The starting design is an antibody Fv, a heavy and a light variable domain, and it has no well-defined resting place on its target, a bacterial ACT domain-containing protein. Every structure and every shift in binding described here comes from computation, not experiment.

Target sequence: MAIRTALTLRLENTLGALDRVCQALARENANIIGMSLEGTGVLLLVADNPVHVAGLLRNRDYIVEEREVLYVTVSNGPGGVSAAARLLSQAGVNIEYAFATAGSEQEMAALVVVVEDAQRAAAAAGM

Starting design: VH: EVQLVQSGAEVKKPGASVKVSCEASGYTITRQFINWVRQATGQGPEWMGWMVIGGPEKGYAQKFQGRVTLTGDTSISTAYMELSSLRSEDTAVYYCAREYPLHHLPPTFIFDLWGRGTLVTVSS VL: DIVMTQSPSILSASVGDRVTITCRASQTIGSNLAWYQQKPAEAPKLLIYKARYLHSGVPSRFSGSGSGTEFTLTISSLQPDDFGIYYCQQLRVIPLNFGQGTKVEIK

In silico complex, binder last:
């Protein structure tokens, strides 16, 4: 379990808004580990190099906020995600939402967990 | 003093357009996300959309897409809402509201400061 | 669209009463709910955000609870300044719909 910087920005609710962001990321060869788009239009990105990605998006006039999230590497086998969820639940961590990413080798995956205070949550879970 | 100052009441005929202004003053924060909400007499509020002053980003309730245009002027810290093809059912008080600047996202839709409202009356 | 249904529509109460207003979402919204108070001829005033957090300057007699689809606003001891109309708003999916309101009036 680690703390990572995620990036958030708000997309227009027009056709192609997400595609434009993805094209910008691809043009700059940005590596995106995980992505979540909310029904409000808020896009959350987890990148290998969040400083680089924030810079390229800000250069394109996006309003980008940084926040900390929990990043939990789990096995793709049954019980991996369940074990991580149990640990967080037993620590009393309030989860705003979470999503999983596929591992490049399909034996590992990551769970991105969005919480109110990632530092406090990590401490509560024994990190 | 932080406040949102809206333009005055308007009387319009059906088929016309109205443009309501919302000037942000006293802000020390870097983000200026503005939401527009209207309220007909005796009814609950109705969310219309969001915009950012100084950027192209905006989102509309689908009901208003095609009739509402949200724009801004960074130089005077002002948001505008224009509603076209007015009908009698568009008679309402139109509010602007700012989003509270939190370090934590999402959601960022916390409307802590509202303008006093602009009455738009559509009558023949 | 997510429909927000408030109950009751009208609540008659006396000063000092404990008042409970409920709000139900047609789909889960997690904790993405705000509560507002509106006085006649005024803009809505934020009371509670994220279902349970008290906005700055709001008296501690106000509290919010719930998650998912069922939410409650409670006023522990109603004061004269608390009469008005209360609205919930969901903030998970645009359009960011409000409930139809609950009027709290003097019994």
């Amino acid at each position: 379990m680690a703390i990572r910087t995620a990036l958030t920005l708000r997309l227009e609710n027009t056709l192609g808004a997400l595609d434009r962001v993805c094209q910008a990321l691809a043009r700059e060869n940005a590596n995106i580990i995980g992505m979540s788009l909310e029904g409000t239009g808020v896009l959350l990105l987890v990148a290998d190099n969040p400083v680089h990605v924030a810079g390229l998006l800000r250069n394109r006039d996006y309003i980008v906020e940084e926040r900390e999230v929990l990043y939990v590497t789990v096995s793709n086998g049954p019980g991996g995600v369940s074990a991580a969820a149990r640990l967080l639940s037993q620590a009393g961590v309030n989860i705003e939402y979470a999503f999983a990413t596929a591992g490049s080798e399909q034996e590992m995956a990551a769970l991105v967990v969005v919480v109110e205070d990632a530092q406090r949550a990590a401490a509560a879970a024994g990190m | 003093e932080v406040q949102l100052v809206q333009s005055g009441a308007e009387v319009k005929k059906p088929g016309a357009s109205v443009k309501v202004s919302c000037e942000a003053s006293g802000y020390t924060i870097t983000r200026q996300f503005i939401n527009w909400v209207r309220q007909a007499t005796g009814q609950g509020p109705e969310w219309m959309g969001w915009m950012v002053i100084g950027g192209p980003e905006k989102g509309y309730a689908q009901k208003f897409q095609g009739r509402v245009t949200l724009t801004g002027d960074t130089s005077i810290s002002t948001a505008y809402m224009e509603l076209s093809s007015l009908r009698s059912e568009d008679t309402a008080v139109y509010y602007c509201a700012r989003e509270y600047p939190l370090h934590h996202l999402p959601p960022t839709f916390i409307f802590d400061l509202w303008g006093r409202g602009t009455l738009v009356t559509v009558s023949s | 669209d997510i429909v927000m249904t408030q109950s009751p529509s009208i609540l008659s109460a006396s000063v000092g009463d404990r008042v409970t207003i409920t709000c139900r979402a047609s789909q889960t919204i997690g904790s993405n709910l705000a509560w507002y108070q509106q006085k006649p001829a005024e803009a809505p005033k934020l009371l509670i955000y994220k279902a349970r957090y008290l906005h700055s300057g709001v008296p501690s007699r106000f509290s919010g609870s719930g998650s998912g689809t069922e939410f409650t606003l409670t006023i522990s001891s109603l004061q004269p300044d608390d009469f008005g109309i209360y609205y919930c708003q969901q903030l998970r999916v645009i359009p960011l719909n409000f409930g139809q309101g609950t009027k709290v009036e003097i019994k």

Residues are numbered sequentially along each chain. Each variant is built on, and compared with, the best design so far, called the parent sequence.

What do heavy R31→P and heavy F33→N do in CDR-H1? Predicted binding is weaker. The pair removes a positive charge and an aromatic ring, but neither parent nor variant settles into a reliable pose, so contacts cannot say why.

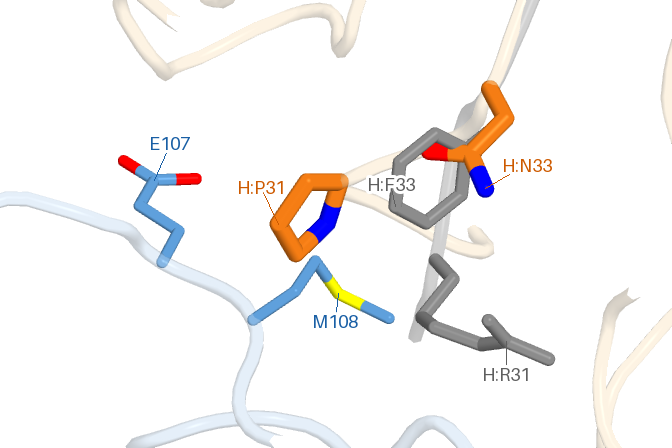
Heavy R31→P and F33→N near target E107 and M108, with old side chains in gray, new ones in orange and target residues in blue. Each close-up shows one of several predicted models, with close polar atoms joined by dashes; only those that persist from model to model count as bonds in the text.

How about heavy E99→P in CDR-H3 with light R92→F in CDR-L3? This variant is a poorer predicted binder. Two charged residues give way to nonpolar ones, and the placement is still too uncertain to explain the result.

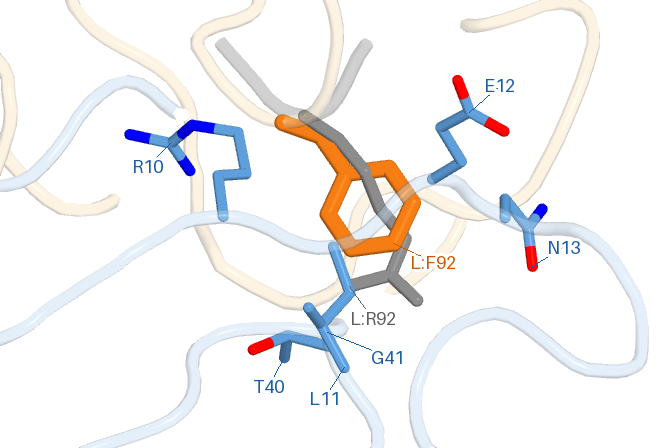
Light R92→F near target R10, E12, N13 and T40.

What happens with heavy P107→H and light V93→N in those same loops? Together they are predicted to stabilize the complex. A definite pose emerges, with heavy H107 against target T8, in a strand, and light N93 against target G39, in a loop. Both new side chains can form hydrogen bonds, which may suit this polar surface, though neither can be credited alone. Both enter the parent sequence.

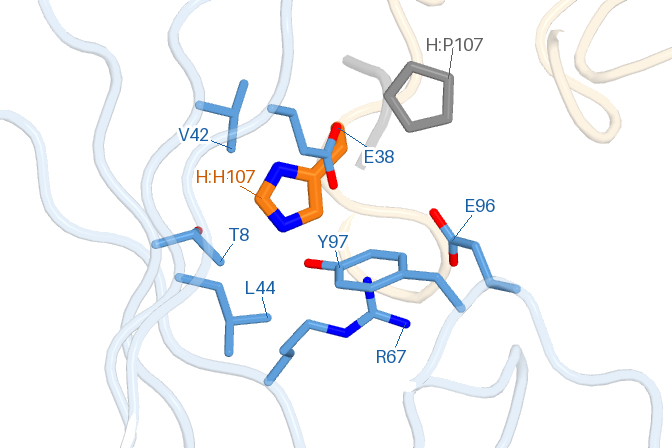
Heavy P107→H with target T8, E38 and V42.

What does heavy W50→Y do in CDR-H2? Predicted binding is much weaker. The tryptophan lies against target R10, and with tyrosine the pose becomes uncertain. The broad indole ring probably gives the arginine a surface that a smaller ring cannot match.

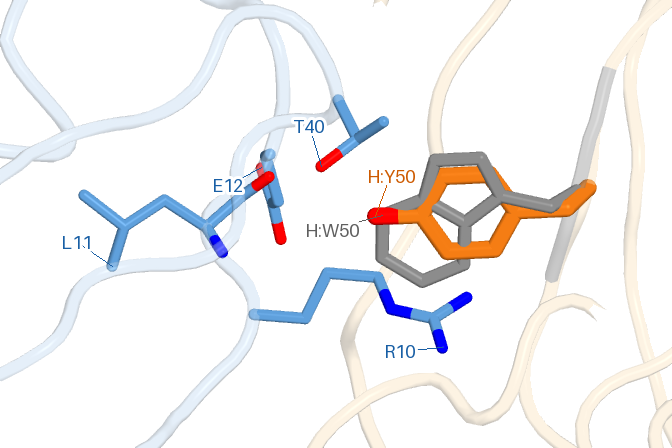
Heavy W50→Y beside target R10, L11 and E12.

And heavy E57→R, further along CDR-H2? The variant is a far better predicted binder. The glutamate only grazes a patch that includes the acidic target residues E12 and D61. Arginine packs against target E12 and Y62, and hydrogen-bonds to Y62 and to the backbone of target R60 and D61. Reversing the charge likely turns repulsion into attraction while supplying hydrogen-bond donors. The replacement is carried forward.

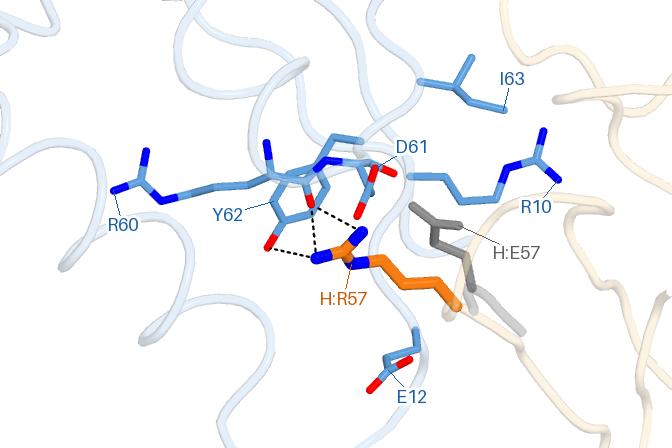
Heavy E57→R among target E12, R60, D61 and Y62.

What comes of heavy P106→L in CDR-H3 together with light N93→V? The pair is predicted to destabilize the complex greatly. The proline rests on target E65 and R67, whereas the leucine finds no lasting contact here, and heavy R57 loses its bond to the target D61 backbone. Valine still meets target G39, as asparagine does. The cost cannot be assigned to either replacement alone.

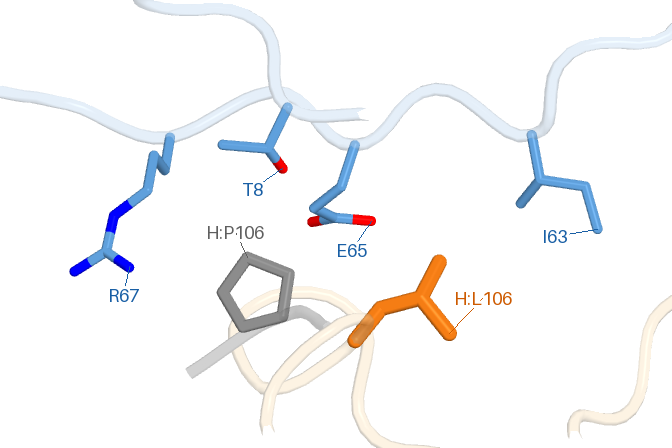
Heavy P106→L near target I63, E65 and R67.

How does CDR-H3 respond to heavy E99→V and heavy L105→K? Predicted binding is far weaker, and no clear pose remains. In the parent, heavy E99 forms a salt bridge with target R10, which valine cannot do, while heavy L105 merely brushes target R67 and E96. The lost charge pair is a plausible cause, although the lysine may contribute.

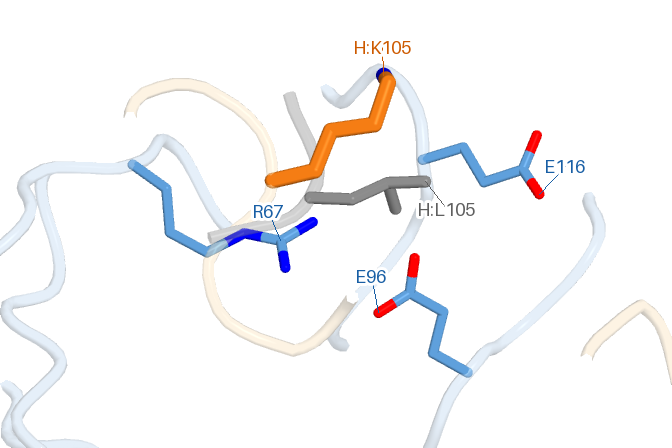
Heavy L105→K near target R67, E96 and E116.

What about heavy F33→E with heavy R57→M? This is a much poorer predicted binder, with no dependable pose. The phenylalanine covers target R10 and I63, and glutamate offers little to the greasy isoleucine. Methionine, meanwhile, has neither the charge nor the donors that arginine brings to the target's R60–Y62 stretch. Either loss could matter.

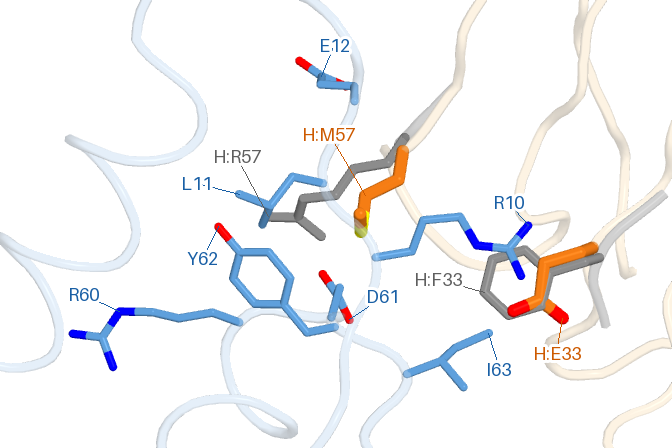
Heavy R57→M and F33→E with target R10, E12, D61, Y62 and I63.

Where do heavy R57→K and heavy L105→F lead? Predicted binding is about the same. Lysine packs against target E12, D61 and Y62 but lacks arginine's hydrogen bonds. Phenylalanine reaches target R67, E96 and E116 more fully than leucine, and heavy H104 and H107 gain contacts with the target E116 backbone and R10, respectively. These gains may offset a loss, or positive charge may be most of what heavy position 57 needs. The parent sequence stands.

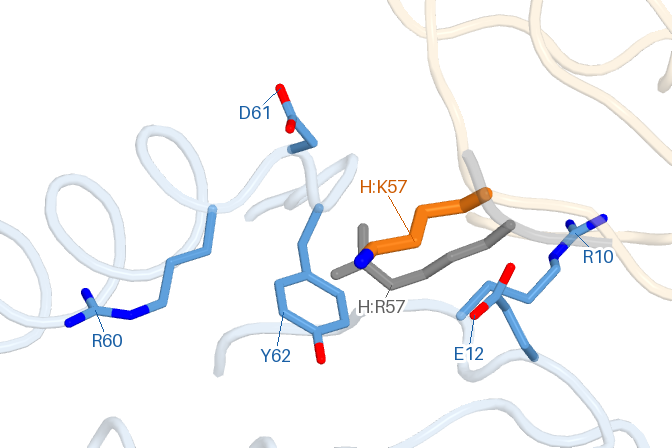
Heavy R57→K beside target E12, D61 and Y62.

What is the effect of heavy P106→G with light L96→Q in CDR-L3? They are predicted to destabilize the complex substantially. Glycine gives up proline's packing on target E65, barely reaches target R67, and may loosen the loop. Light position 96 only skims target T40 either way. A new backbone hydrogen bond from heavy L105 to target R67 and packing of heavy F109 on target V42 apparently do not compensate.

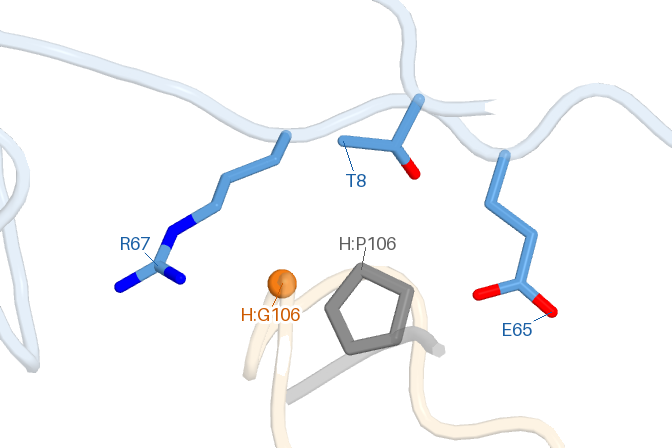
Heavy P106→G near target T8, E65 and R67.

What if heavy P106→L is paired with heavy Q32→R in CDR-H1? The variant is a better predicted binder, and both replacements join the parent sequence. Leucine now packs on target I63 and E65, and its backbone hydrogen-bonds to E65, something proline, with no amide hydrogen, cannot do as a donor. Heavy H107 gains packing on target R10 and I63, and heavy F109 on target V42. In exchange, heavy R57 loses its bond to target Y62, and light Y53 its packing on target E116.

Heavy Q32 grazes target I63, but the arginine makes no steady contact, so any contribution is probably indirect. The same leucine fared badly alongside light N93→V, which shows how much its companions matter.

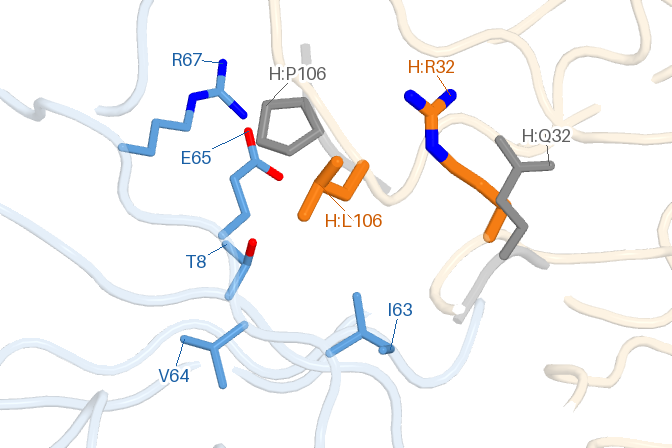
Heavy P106→L and Q32→R with target I63, V64 and E65.

How does light R92→K fare? Predicted binding is essentially unchanged. Arginine skims target E38, G39 and T40, and lysine skims just the latter two. A like-charged swap at such a loose contact seems to matter little, and it is not kept.

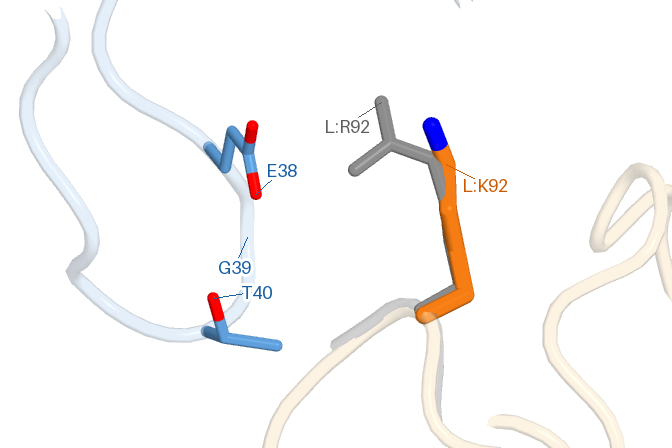
Light R92→K beside target E38, G39 and T40.

And its neighbors, light L91→F and light N93→R? The variant is neither a better nor a poorer predicted binder. Light position 91 still grazes target T40 and light position 93 still lies against target G39, though heavy K58 loses a backbone hydrogen bond to target E12. This edge appears to have room for larger side chains without rewarding them, so the parent stays.

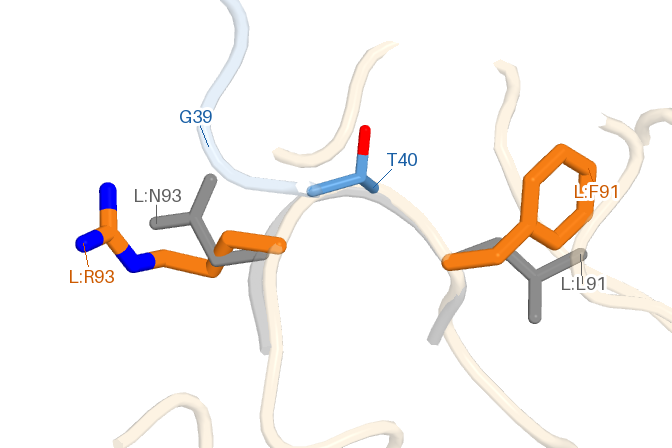
Light N93→R and L91→F next to target G39 and T40.

What does heavy L106→D do? Predicted binding is weaker. Leucine's contacts with target I63 and E65 disappear, and the aspartate sits near target E96, where the like charges probably repel. Heavy H107 also comes off target T8 and L9, and heavy K58 loses its bond to target E12. A new salt bridge between heavy R31 and target D61, and the restored bond from heavy R57 to target Y62, do not seem to cover the cost.

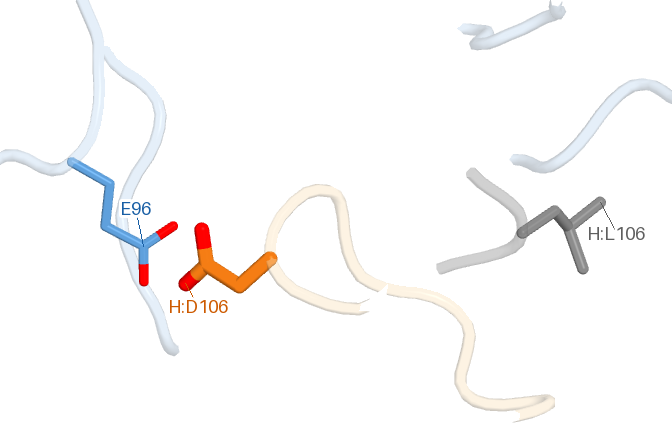
Heavy L106→D near target E96.

What follows from light Y53→L in CDR-L2 with light R92→A? Predicted binding holds about level. Leucine drops the tyrosine's hydrogen bond to target E116, while alanine trades arginine's glancing contacts for a backbone-to-backbone bond with target T40. The effects may cancel, or both may be small. Neither replacement is kept.

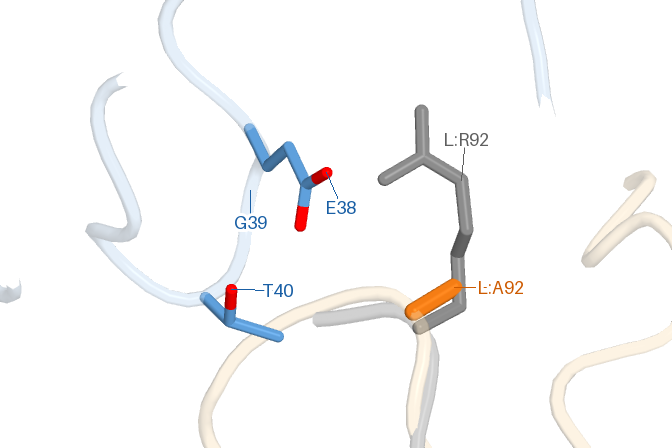
Light R92→A beside target E38, G39 and T40.

How do heavy R57→L and heavy L106→F play out? They are predicted to destabilize the complex severely, and the antibody adopts a different pose. Heavy position 57 leaves target E12 and the R60–Y62 stretch for target V42, Y97 and V114. Heavy position 106 leaves target I63 and E65 and only brushes target E12 and Y62. Two anchoring contacts probably go at once, and their effects cannot be separated.

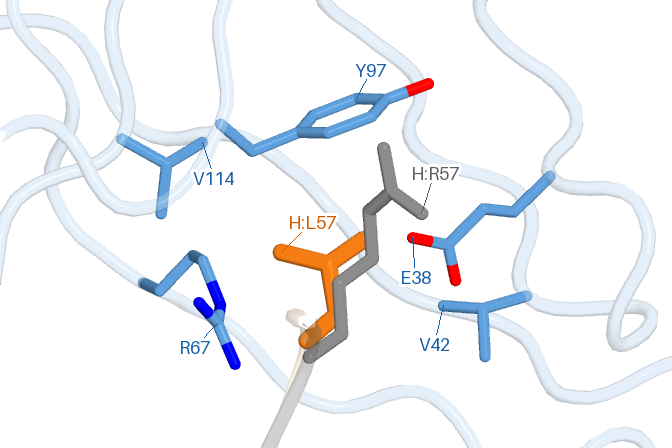
Heavy R57→L with target V42, Y97 and V114.

The best design overall carries heavy Q32→R, E57→R, P106→L and P107→H, plus light V93→N. It is a far better predicted binder than the start, with an interface modelled at moderate confidence.

Final design: VH: EVQLVQSGAEVKKPGASVKVSCEASGYTITRRFINWVRQATGQGPEWMGWMVIGGPRKGYAQKFQGRVTLTGDTSISTAYMELSSLRSEDTAVYYCAREYPLHHLLHTFIFDLWGRGTLVTVSS VL: DIVMTQSPSILSASVGDRVTITCRASQTIGSNLAWYQQKPAEAPKLLIYKARYLHSGVPSRFSGSGSGTEFTLTISSLQPDDFGIYYCQQLRNIPLNFGQGTKVEIK

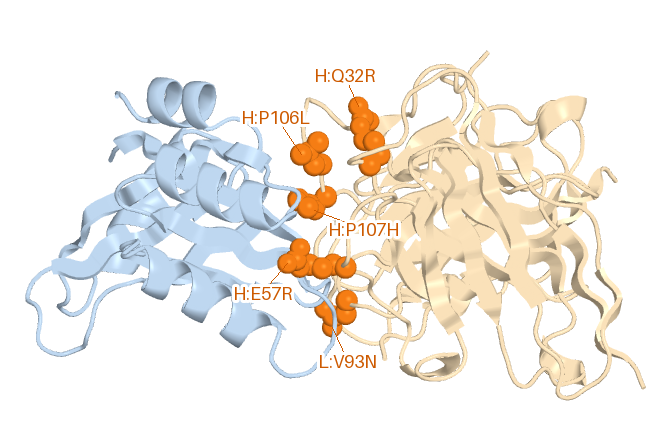
The final complex, with the target in pale blue, the binder in pale orange and side chains that differ from the start as orange spheres.

The predictions favor a binder that surrounds target R10 and I63. Heavy W50, F33 and F109 supply aromatic surface around the arginine, heavy E99 pairs with its charge, and heavy H107 packs along the target's T8–R10 strand while hydrogen-bonding to R10 and the I63 backbone. Beside target E12 and D61, heavy position 57 does best with a long, positive side chain: arginine, or perhaps lysine. At heavy position 106, leucine suits target I63 and E65, at least in the company of heavy R32 and light N93. The light chain's contacts near target G39 and T40 look more forgiving.

The predictions argue against a smaller ring at heavy position 50 and against acidic residues at heavy positions 57 and 106. Less certainly, since these changes come only in pairs, they also disfavor nonpolar residues at heavy positions 57 and 99, losing the ring at heavy position 33, glycine or phenylalanine at heavy position 106, and valine at light position 93.